Target, the heat-responsive suppressor HrsA from Vibrio: MLSKLFKGLIGGESLPIFNSTHVLMDDSSKTRDEALQFIANELFNRNYISNPDKFLEDLIARESTDSTGFKDGIATPHAKSKQVKNASIWVVRFSNPIPWETMDNSDVQTVIALSIPNKGSENVMKSLIAISRANMKAEFRDILKNAESDTVATEIDRVLGGVI

Starting binder, a nanobody: EVQLQASGGGLVQAGGSLRLSCAASRSLEGIGTTGWYRQAPGKQRELVASIRSSGKTDYPDSVKGRFAISRDNAENTVYLQMNSLKPEDTAVYYCNTRNIADLEFWGQGTQVTVSS

Folding the sequences together gives this model.
Amino acid sequence: MLSKLFKGLIGGESLPIFNSTHVLMDDSSKTRDEALQFIANELFNRNYISNPDKFLEDLIARESTDSTGFKDGIATPHAKSKQVKNASIWVVRFSNPIPWETMDNSDVQTVIALSIPNKGSENVMKSLIAISRANMKAEFRDILKNAESDTVATEIDRVLGGVI
Amino acid sequence: EVQLQASGGGLVQAGGSLRLSCAASRSLEGIGTTGWYRQAPGKQRELVASIRSSGKTDYPDSVKGRFAISRDNAENTVYLQMNSLKPEDTAVYYCNTRNIADLEFWGQGTQVTVSS
């Protein structure tokens, strides 16, 4: 009850692309598709997408064209989808390492996920590229995996500052 | 913005081999799928090999078993090993990369000519 009210107040007034409340923990997912379901459900509950099942389908379809699994326990799941009402970026950490097609055969420990609207998405696509570049640096990956949420928000702002 | 430089084309006898190189201006670890395409005169460009960021490869039946794509992340280079070349393999060969945001970048072509 209280979490729904809080979510409604945040979603009804302003939907930021990223802030420290977008750093989440997933304690139950054990597979890639469960992790993607968690992302879709969270984005729906926070009013970023209109249909979690349809957005999940879009996330899975995107993974099937070329996996978003990277290295060092990182993946960047994302989808450009008509379900996306507002662009957003999320950092999700998993209590259970997630099997995922990656460049180094590591299980995914943390994702940085993006919801991308079909229209007006140029800045969000640039953000995806900037994040992909930042993921090349071990210190950025360590921040995503281990840093406090305010530190993550500061680092994401720094990475995105040249895009927006 | 990735700049790609394709090289290694040339004239070779049927049954011979060539190795093409596609050097990238940025690390390939952050680049999604890289592929080799070819275009013969009067024909449409066609995919001949691809390699995903995970290292998984794919080939059309026309070259399967004869061509092999590989990636060297330390050199930021993708290779196409072409064996058992046939006159019908004569074409301009292009490399392409598609980044995580589905933006495509193309190298300039390199001519491969296979004489009978």

Residues are numbered sequentially along each chain, not by an antibody scheme. The target site combines charged residues (Arg62, Asp66, Lys71, Glu101, Arg133), the strand residue His78 and nonpolar side chains such as Met103, Leu128, Ile129 and Met136. All three binder CDR loops reach it. Every structure and binding outcome here comes from computation, not measurement.

## Position 32

Q: Binder Gly32, in CDR1, only grazes target Asp66. Sort Gly32 to Gln into one of three predicted bins: stronger binder, weaker binder or no change.

A: Stronger binder, by prediction, so Gln32 enters the running best. It still only grazes Asp66. Binder Ile31 gains contact with target Thr68 and Phe70, while binder Glu29 loses its salt bridge to target Lys71. Replacing a flexible glycine may reshape the loop.

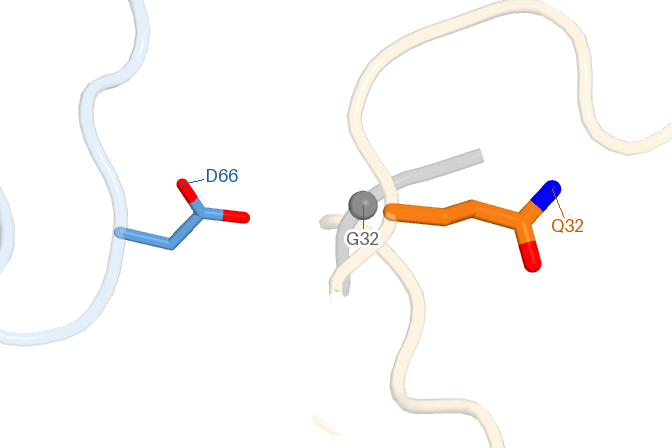
Gly32 to Gln beside target Asp66, with the old side chain gray, the new one orange and target residues blue. The close-ups each come from a single predicted structure, whose polar contacts are dashed; the discussion ignores those that don't recur across predictions.

## Positions 33, 53 and 56

Q: Binder Thr33 hydrogen-bonds to target Asp66, Ser53 rests on target Met103, and Lys56 now just brushes target Glu101. Is the interaction likely to be reinforced by Thr33 to Arg, Ser53 to Asn and Lys56 to Arg?

A: Yes, likely reinforced, and all three are carried forward. Arg33 forms a salt bridge with Asp66, as Arg56 does with Glu101, and Asn53 stays against Met103. Binder Glu29 regains Lys71, though Ile31 loses its new contacts. Charge pairing plausibly helps, but no mutation can be credited alone.

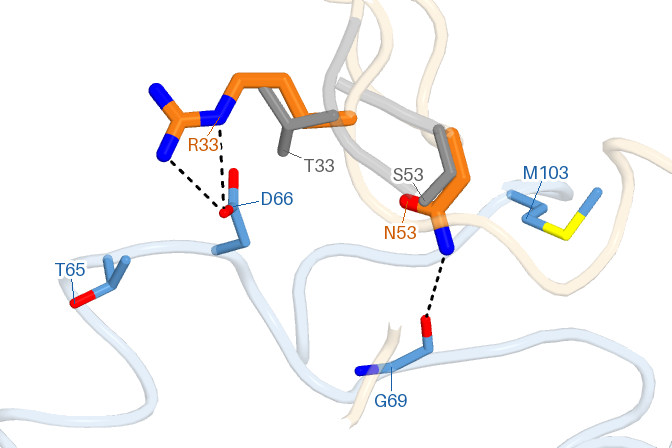
Thr33 to Arg and Ser53 to Asn, with target Thr65, Asp66, Gly69 and Met103.

## Positions 33 and 54

Q: Binder Arg33 pairs with target Asp66, and Ser54 hydrogen-bonds to target Glu101. Does the variant with Arg33 to Lys and Ser54 to Asp enhance predicted binding?

A: No, it greatly reduces predicted binding. The variant cannot be placed reliably, so its contacts are unknown. Lysine keeps the positive charge, but Asp54 would put one acid beside another, a possible source of repulsion.

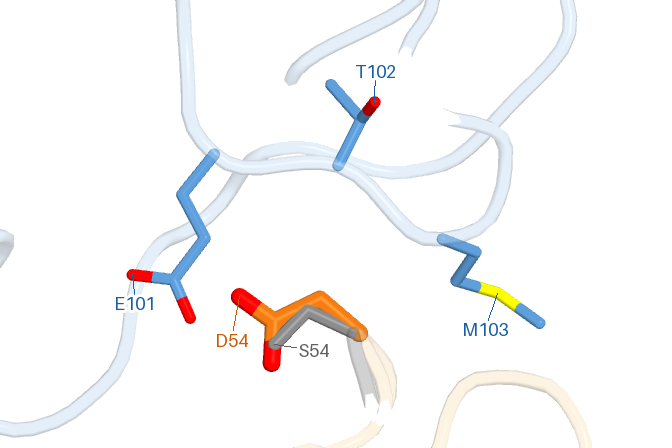
Ser54 to Asp, overlaid on the earlier pose, with target Glu101, Thr102 and Met103.

## Positions 30 and 31

Q: Binder Gly30 lightly touches target Ser132 and Met136, and Ile31 has no stable contact. Which predicted bin fits Gly30 to Glu with Ile31 to Phe: stronger, weaker or no change?

A: Stronger binder, as modelled, and both join the running best. Glu30 lies against Met136 and forms a salt bridge with target Arg133, while Phe31 makes no lasting contact. The salt bridge is a tempting explanation, but the mutations come together.

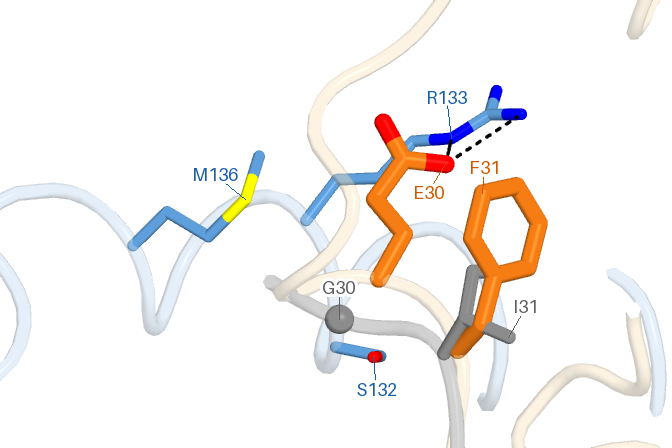
Gly30 to Glu and Ile31 to Phe, with target Ser132, Arg133 and Met136.

## Positions 33, 98 and 100

Q: Binder Arg33 pairs with target Asp66, which Arg98 grazes. Ile100, in CDR3, bonds through its backbone to target Arg62 and His78 and nestles among Thr68, His78, Leu128, Ile129 and Ser132. Are Arg33 to Trp, Arg98 to Lys and Ile100 to Met likely to reinforce the interaction?

A: No, they likely undermine it. Trp33 touches Asp66 without a salt bridge, though Lys98 supplies one. Met100 keeps the backbone bonds but loses Ile129 and Ser132, perhaps because an unbranched chain fits less snugly.

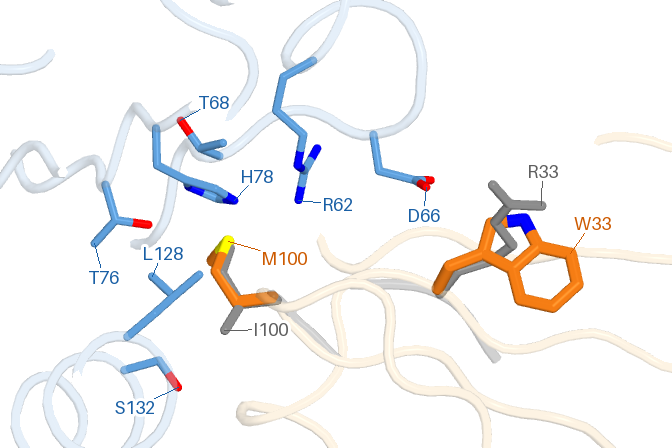
Ile100 to Met and Arg33 to Trp, with target residues including Asp66, His78 and Leu128.

## Positions 53 and 100

Q: Binder Asn53 hydrogen-bonds to the backbone of target Gly69 and touches Met103, while Ile100 fills the pocket by target His78. Does Asn53 to Ser with Ile100 to Ser enhance predicted binding?

A: No, predicted binding falls sharply. Ser53 loses the Gly69 bond. Ser100 hydrogen-bonds to target His78 and Ser132 but gives up the nonpolar packing, for which a small polar residue is probably a poor substitute.

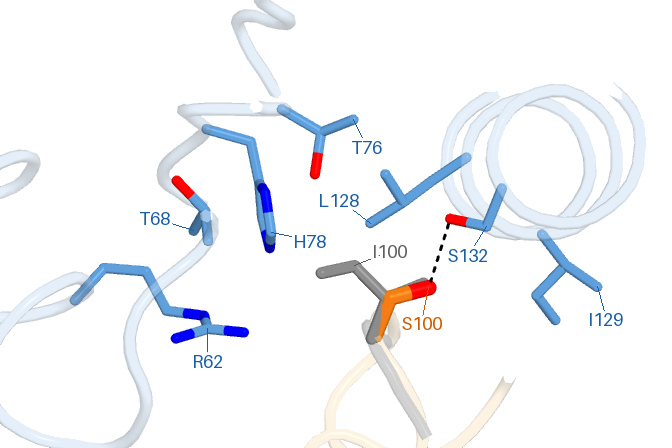
Ile100 to Ser, with target residues including His78, Leu128, Ile129 and Ser132.

## Positions 56 and 99

Q: Binder Arg56 pairs with target Glu101, and Asn99 skims target Ile129. Sort Arg56 to Glu with Asn99 to Gln: predicted stronger, weaker or unchanged?

A: A much weaker binder is predicted. The pose shifts, Glu56 leaves the interface, and Gln99 meets target Phe70. Turning an attractive charge pair into a repulsive one may contribute.

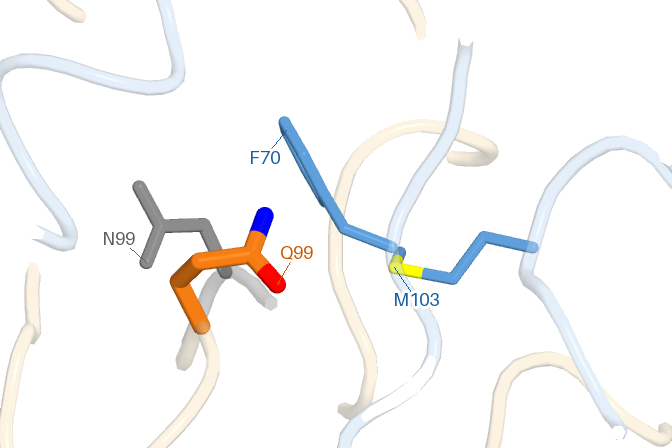
Asn99 to Gln, with the old binder overlaid on the new pose, near target Phe70 and Met103.

## Positions 26, 33 and 53

Q: Binder Arg26 lies against the like-charged target Arg133, Arg33 pairs with target Asp66, and Asn53 bonds to target Gly69. Is the interaction likely to be reinforced by Arg26 to Trp, Arg33 to His and Asn53 to Gln?

A: No, likely undermined. Trp26 touches Arg133 without the charge conflict, but His33 loses Asp66 and Gln53 loses Gly69. Binder Ile100 also drops its backbone bond to target His78. These losses appear to outweigh any relief.

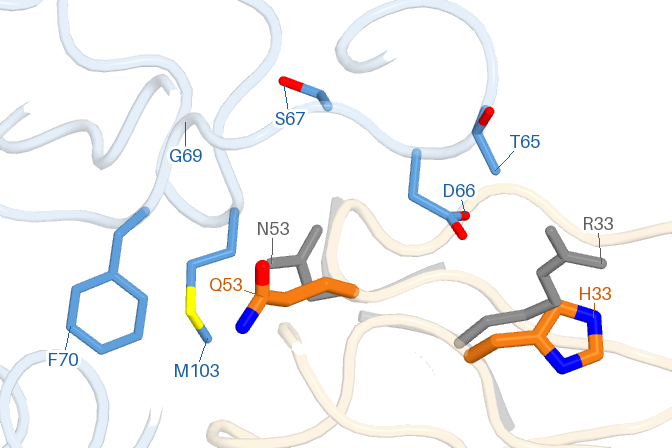
Asn53 to Gln and Arg33 to His, with target residues including Asp66, Gly69 and Met103.

## Positions 27, 54 and 99

Q: Binder Ser27 brushes target Met136, Ser54 bonds to target Glu101, and Asn99 skims target Ile129. Does the variant with Ser27 to Arg, Ser54 to Asn and Asn99 to Met enhance predicted binding?

A: No, it reduces predicted binding greatly. The binder repositions, Arg27 and Asn54 find no stable partner, and Met99 meets Met136. As in the previous shift, position 99 has changed, hinting that asparagine supports the CDR3 shape.

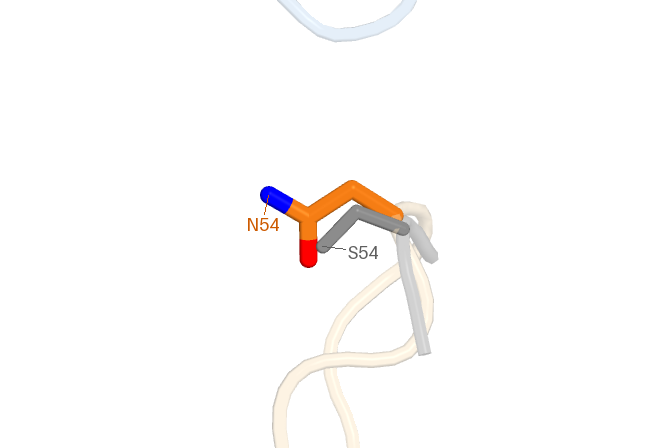
Ser54 to Asn, with the old binder overlaid on the new pose and no target residue near enough to draw.

## Positions 29, 33 and 54

Q: Binder Glu29 pairs with target Lys71 and touches Phe70 and Met103. Binder Arg33 holds target Asp66, and Ser54 holds target Glu101. Which predicted bin fits Glu29 to Ile, Arg33 to Tyr and Ser54 to Asn?

A: Weaker binder, by a large predicted margin. Ile29 rests on target Met103 and Met136, but Tyr33 and Asn54 only graze the target. Each position loses its polar link, and the blame cannot be divided.

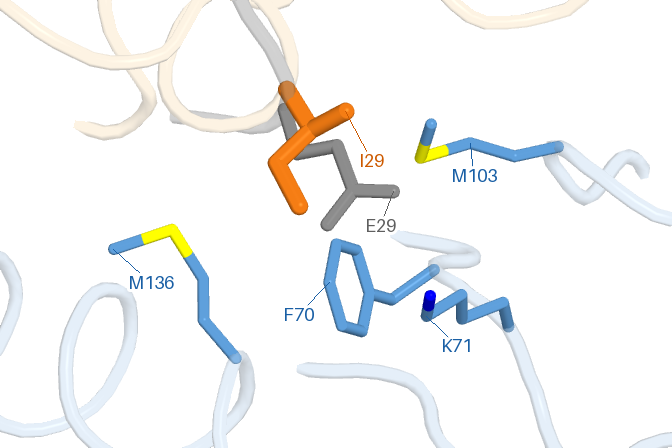
Glu29 to Ile, with target Phe70, Lys71, Met103 and Met136.

## Positions 56, 99 and 100

Q: Binder Arg56 pairs with target Glu101, Asn99 skims target Ile129, and Ile100 fills the pocket. Are Arg56 to Leu, Asn99 to Gly and Ile100 to Leu likely to reinforce the interaction?

A: No, they likely undermine it severely. Leu56 cannot form a salt bridge, and binder Arg52 switches from target Asp66 to Glu101. Leu100 keeps most pocket contacts, trading Ile129 for target Thr76. Gly99 has no stable contact and may loosen the loop.

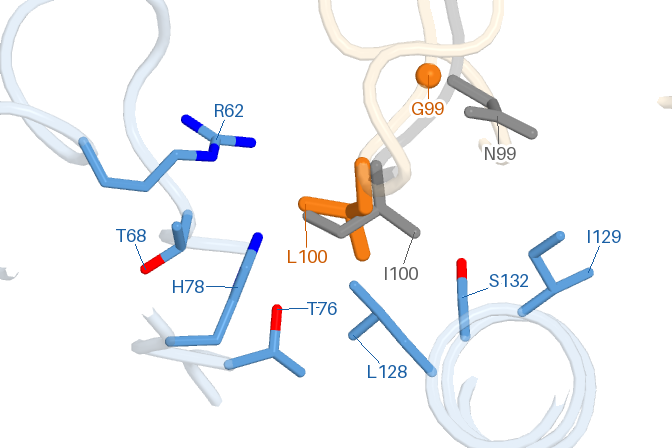
Ile100 to Leu and Asn99 to Gly, with target residues including Thr76, His78 and Ile129.

## Positions 29, 54 and 102

Q: Binder Glu29 pairs with target Lys71, Ser54 bonds to target Glu101, and Asp102 sits near the like-charged target Asp66. Do Glu29 to Val, Ser54 to Thr and Asp102 to Glu enhance predicted binding?

A: No, predicted binding is essentially unaltered, and the running best stays. Val29 touches target Phe70, Met103 and Met136, Thr54 preserves the hydroxyl bond to Glu101, and Glu102 reaches target Arg62. The Lys71 salt bridge seems dispensable, at least in this combination.

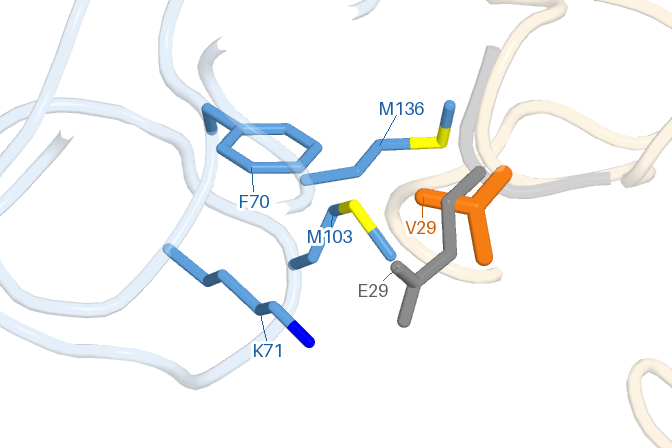
Glu29 to Val, with target Phe70, Lys71, Met103 and Met136.

## Positions 26 and 99

Q: Binder Arg26 lies against target Arg133, and Asn99 skims target Ile129. Sort Arg26 to Tyr with Asn99 to Tyr: predicted stronger, weaker or unchanged?

A: Much weaker, by prediction. Tyr26 loses touch with the target, Tyr99 meets target Met136, and binder Ile100 loses its backbone bond to target Arg62. A bulky neighbor may disturb how Ile100 sits.

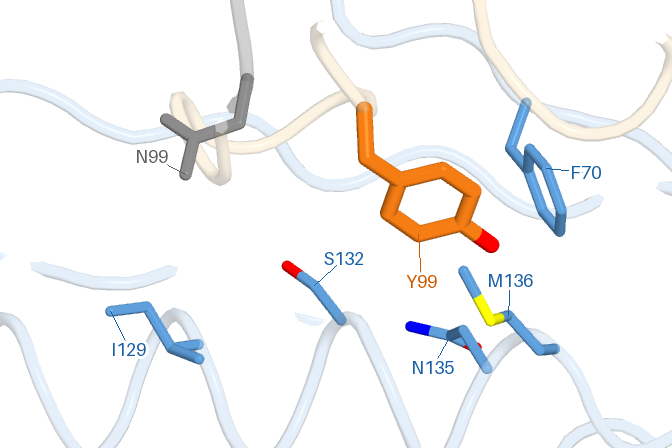
Asn99 to Tyr, with target residues including Phe70, Ile129 and Met136.

## Positions 54, 100 and 102

Q: Binder Ser54 bonds to target Glu101, Ile100 fills the pocket, and Asp102 lies near target Asp66. Is the interaction likely to be reinforced by Ser54 to Ala, Ile100 to Tyr and Asp102 to Glu?

A: No, likely undermined. Ala54 loses the hydrogen bond. Tyr100 bonds to the backbone of target Gly69 but leaves Leu128 and Ile129, suggesting a poorer fit. A salt bridge from Glu102 to target Arg62 does not make up the difference.

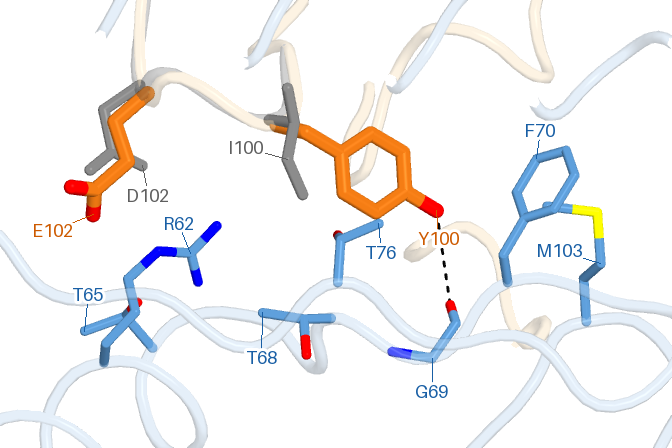
Ile100 to Tyr and Asp102 to Glu, with target residues including Arg62, Thr68 and Gly69.

## Positions 27 and 53

Q: Binder Ser27 brushes target Met136, and Asn53 bonds to the backbone of target Gly69. Does Ser27 to Ala with Asn53 to Asp enhance predicted binding?

A: No, it reduces predicted binding. Ala27 still brushes Met136, but Asp53 loses the Gly69 bond, possibly because it lacks asparagine's hydrogen-bond donor. Binder Glu29 and Ile100 also lose contacts.

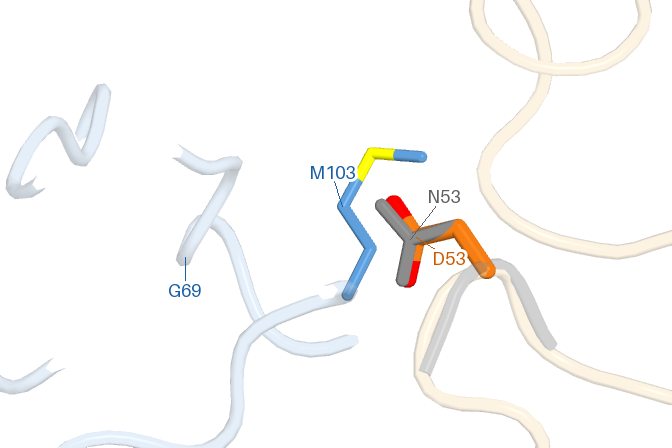
Asn53 to Asp, with target Gly69 and Met103.

## Position 103

Q: Binder Leu103 makes only glancing contact with target Ile129. Which predicted bin fits Leu103 to Lys?

A: No appreciable change is predicted, and the mutation is not kept. Lys103 makes no stable contact, so this position is probably peripheral.

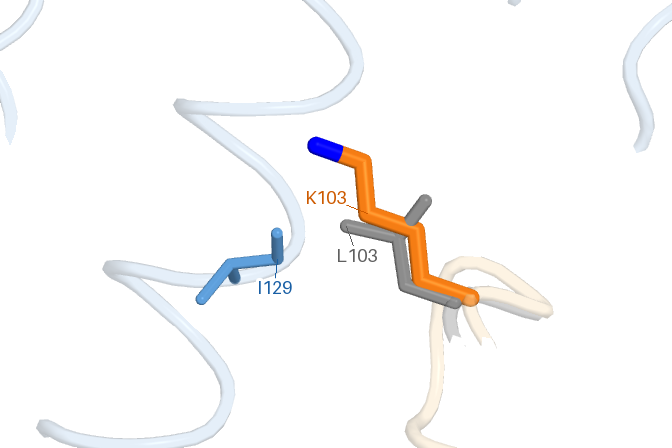
Binder Leu103 to Lys, near target Ile129.

## Position 30

Q: Binder Glu30 pairs with target Arg133 and touches Met136. Is Glu30 to Pro likely to reinforce the interaction?

A: No, it likely leaves it about as is, and Glu30 stays. Pro30 rests on target Ser132 and Met136 with no salt bridge. The earlier gain may therefore owe something to replacing glycine, or to Phe31, rather than to charge alone.

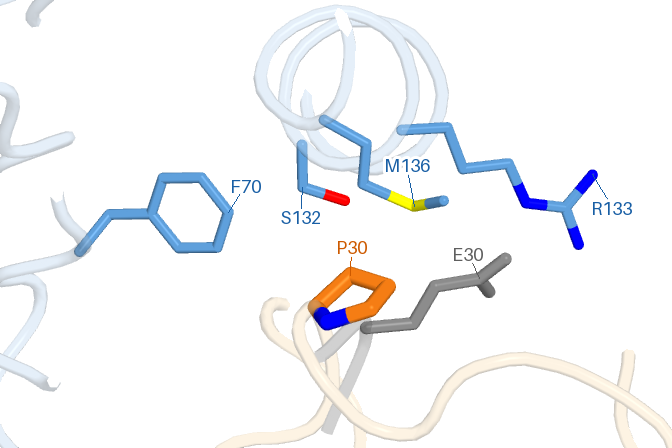
Glu30 to Pro, with target Phe70, Ser132, Arg133 and Met136.

## Position 32 revisited

Q: Binder Gln32 now lies against target Asp66. Does the Gln32 to Trp variant enhance predicted binding?

A: No, it reduces predicted binding greatly. Trp32 still touches Asp66, while binder Ile100 loses target Thr68 and Ser132. The large ring may crowd this polar spot, though the contacts do not fully explain so large a drop.

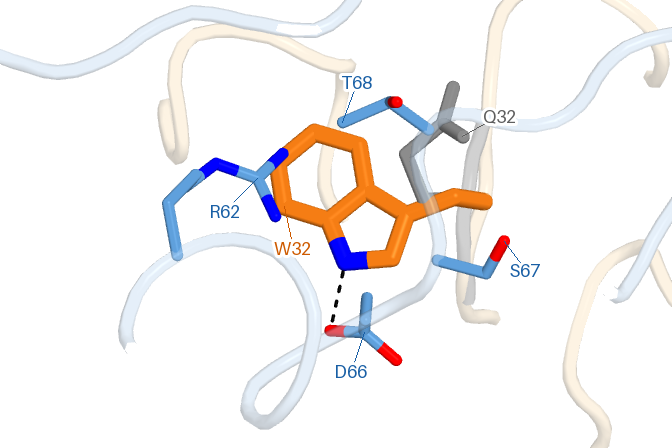
Gln32 to Trp, with target Arg62, Asp66, Ser67 and Thr68.

## The best design and what the target wants

The overall best carries Glu30, Phe31, Gln32, Arg33, Asn53 and Arg56. It is predicted to bind far better than the start, with a confidently modelled interface.

Its sequence: EVQLQASGGGLVQAGGSLRLSCAASRSLEEFQRTGWYRQAPGKQRELVASIRNSGRTDYPDSVKGRFAISRDNAENTVYLQMNSLKPEDTAVYYCNTRNIADLEFWGQGTQVTVSS

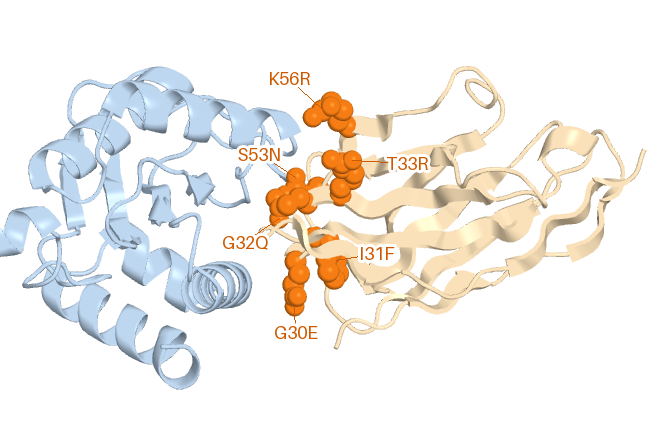
The final complex, with the target pale blue, the binder pale orange and side chains changed from the start as orange spheres.

The predictions favor a branched, nonpolar Ile100 in the binder, reaching target Leu128 and Ile129 while its backbone bonds to Arg62 and His78. They favor arginines at binder positions 33 and 56, facing target Asp66 and Glu101, with Arg52 also engaging Asp66. Binder position 53 suits asparagine, which bonds to target Gly69, and position 54 suits a small hydroxyl side chain. Binder Asn99 seems worth keeping despite its slight contact, since every variant replacing it fares far worse. Most of these preferences are inferred from combined mutations.

Single mutations show that the predictions favor glutamine over glycine or tryptophan at binder position 32, and tolerate proline at 30 and lysine at 103. Valine also appears acceptable at 29. The predictions argue against acids at binder positions 53, 54 and 56, aromatics at 33, and any change that draws position 100 away from its nonpolar partners.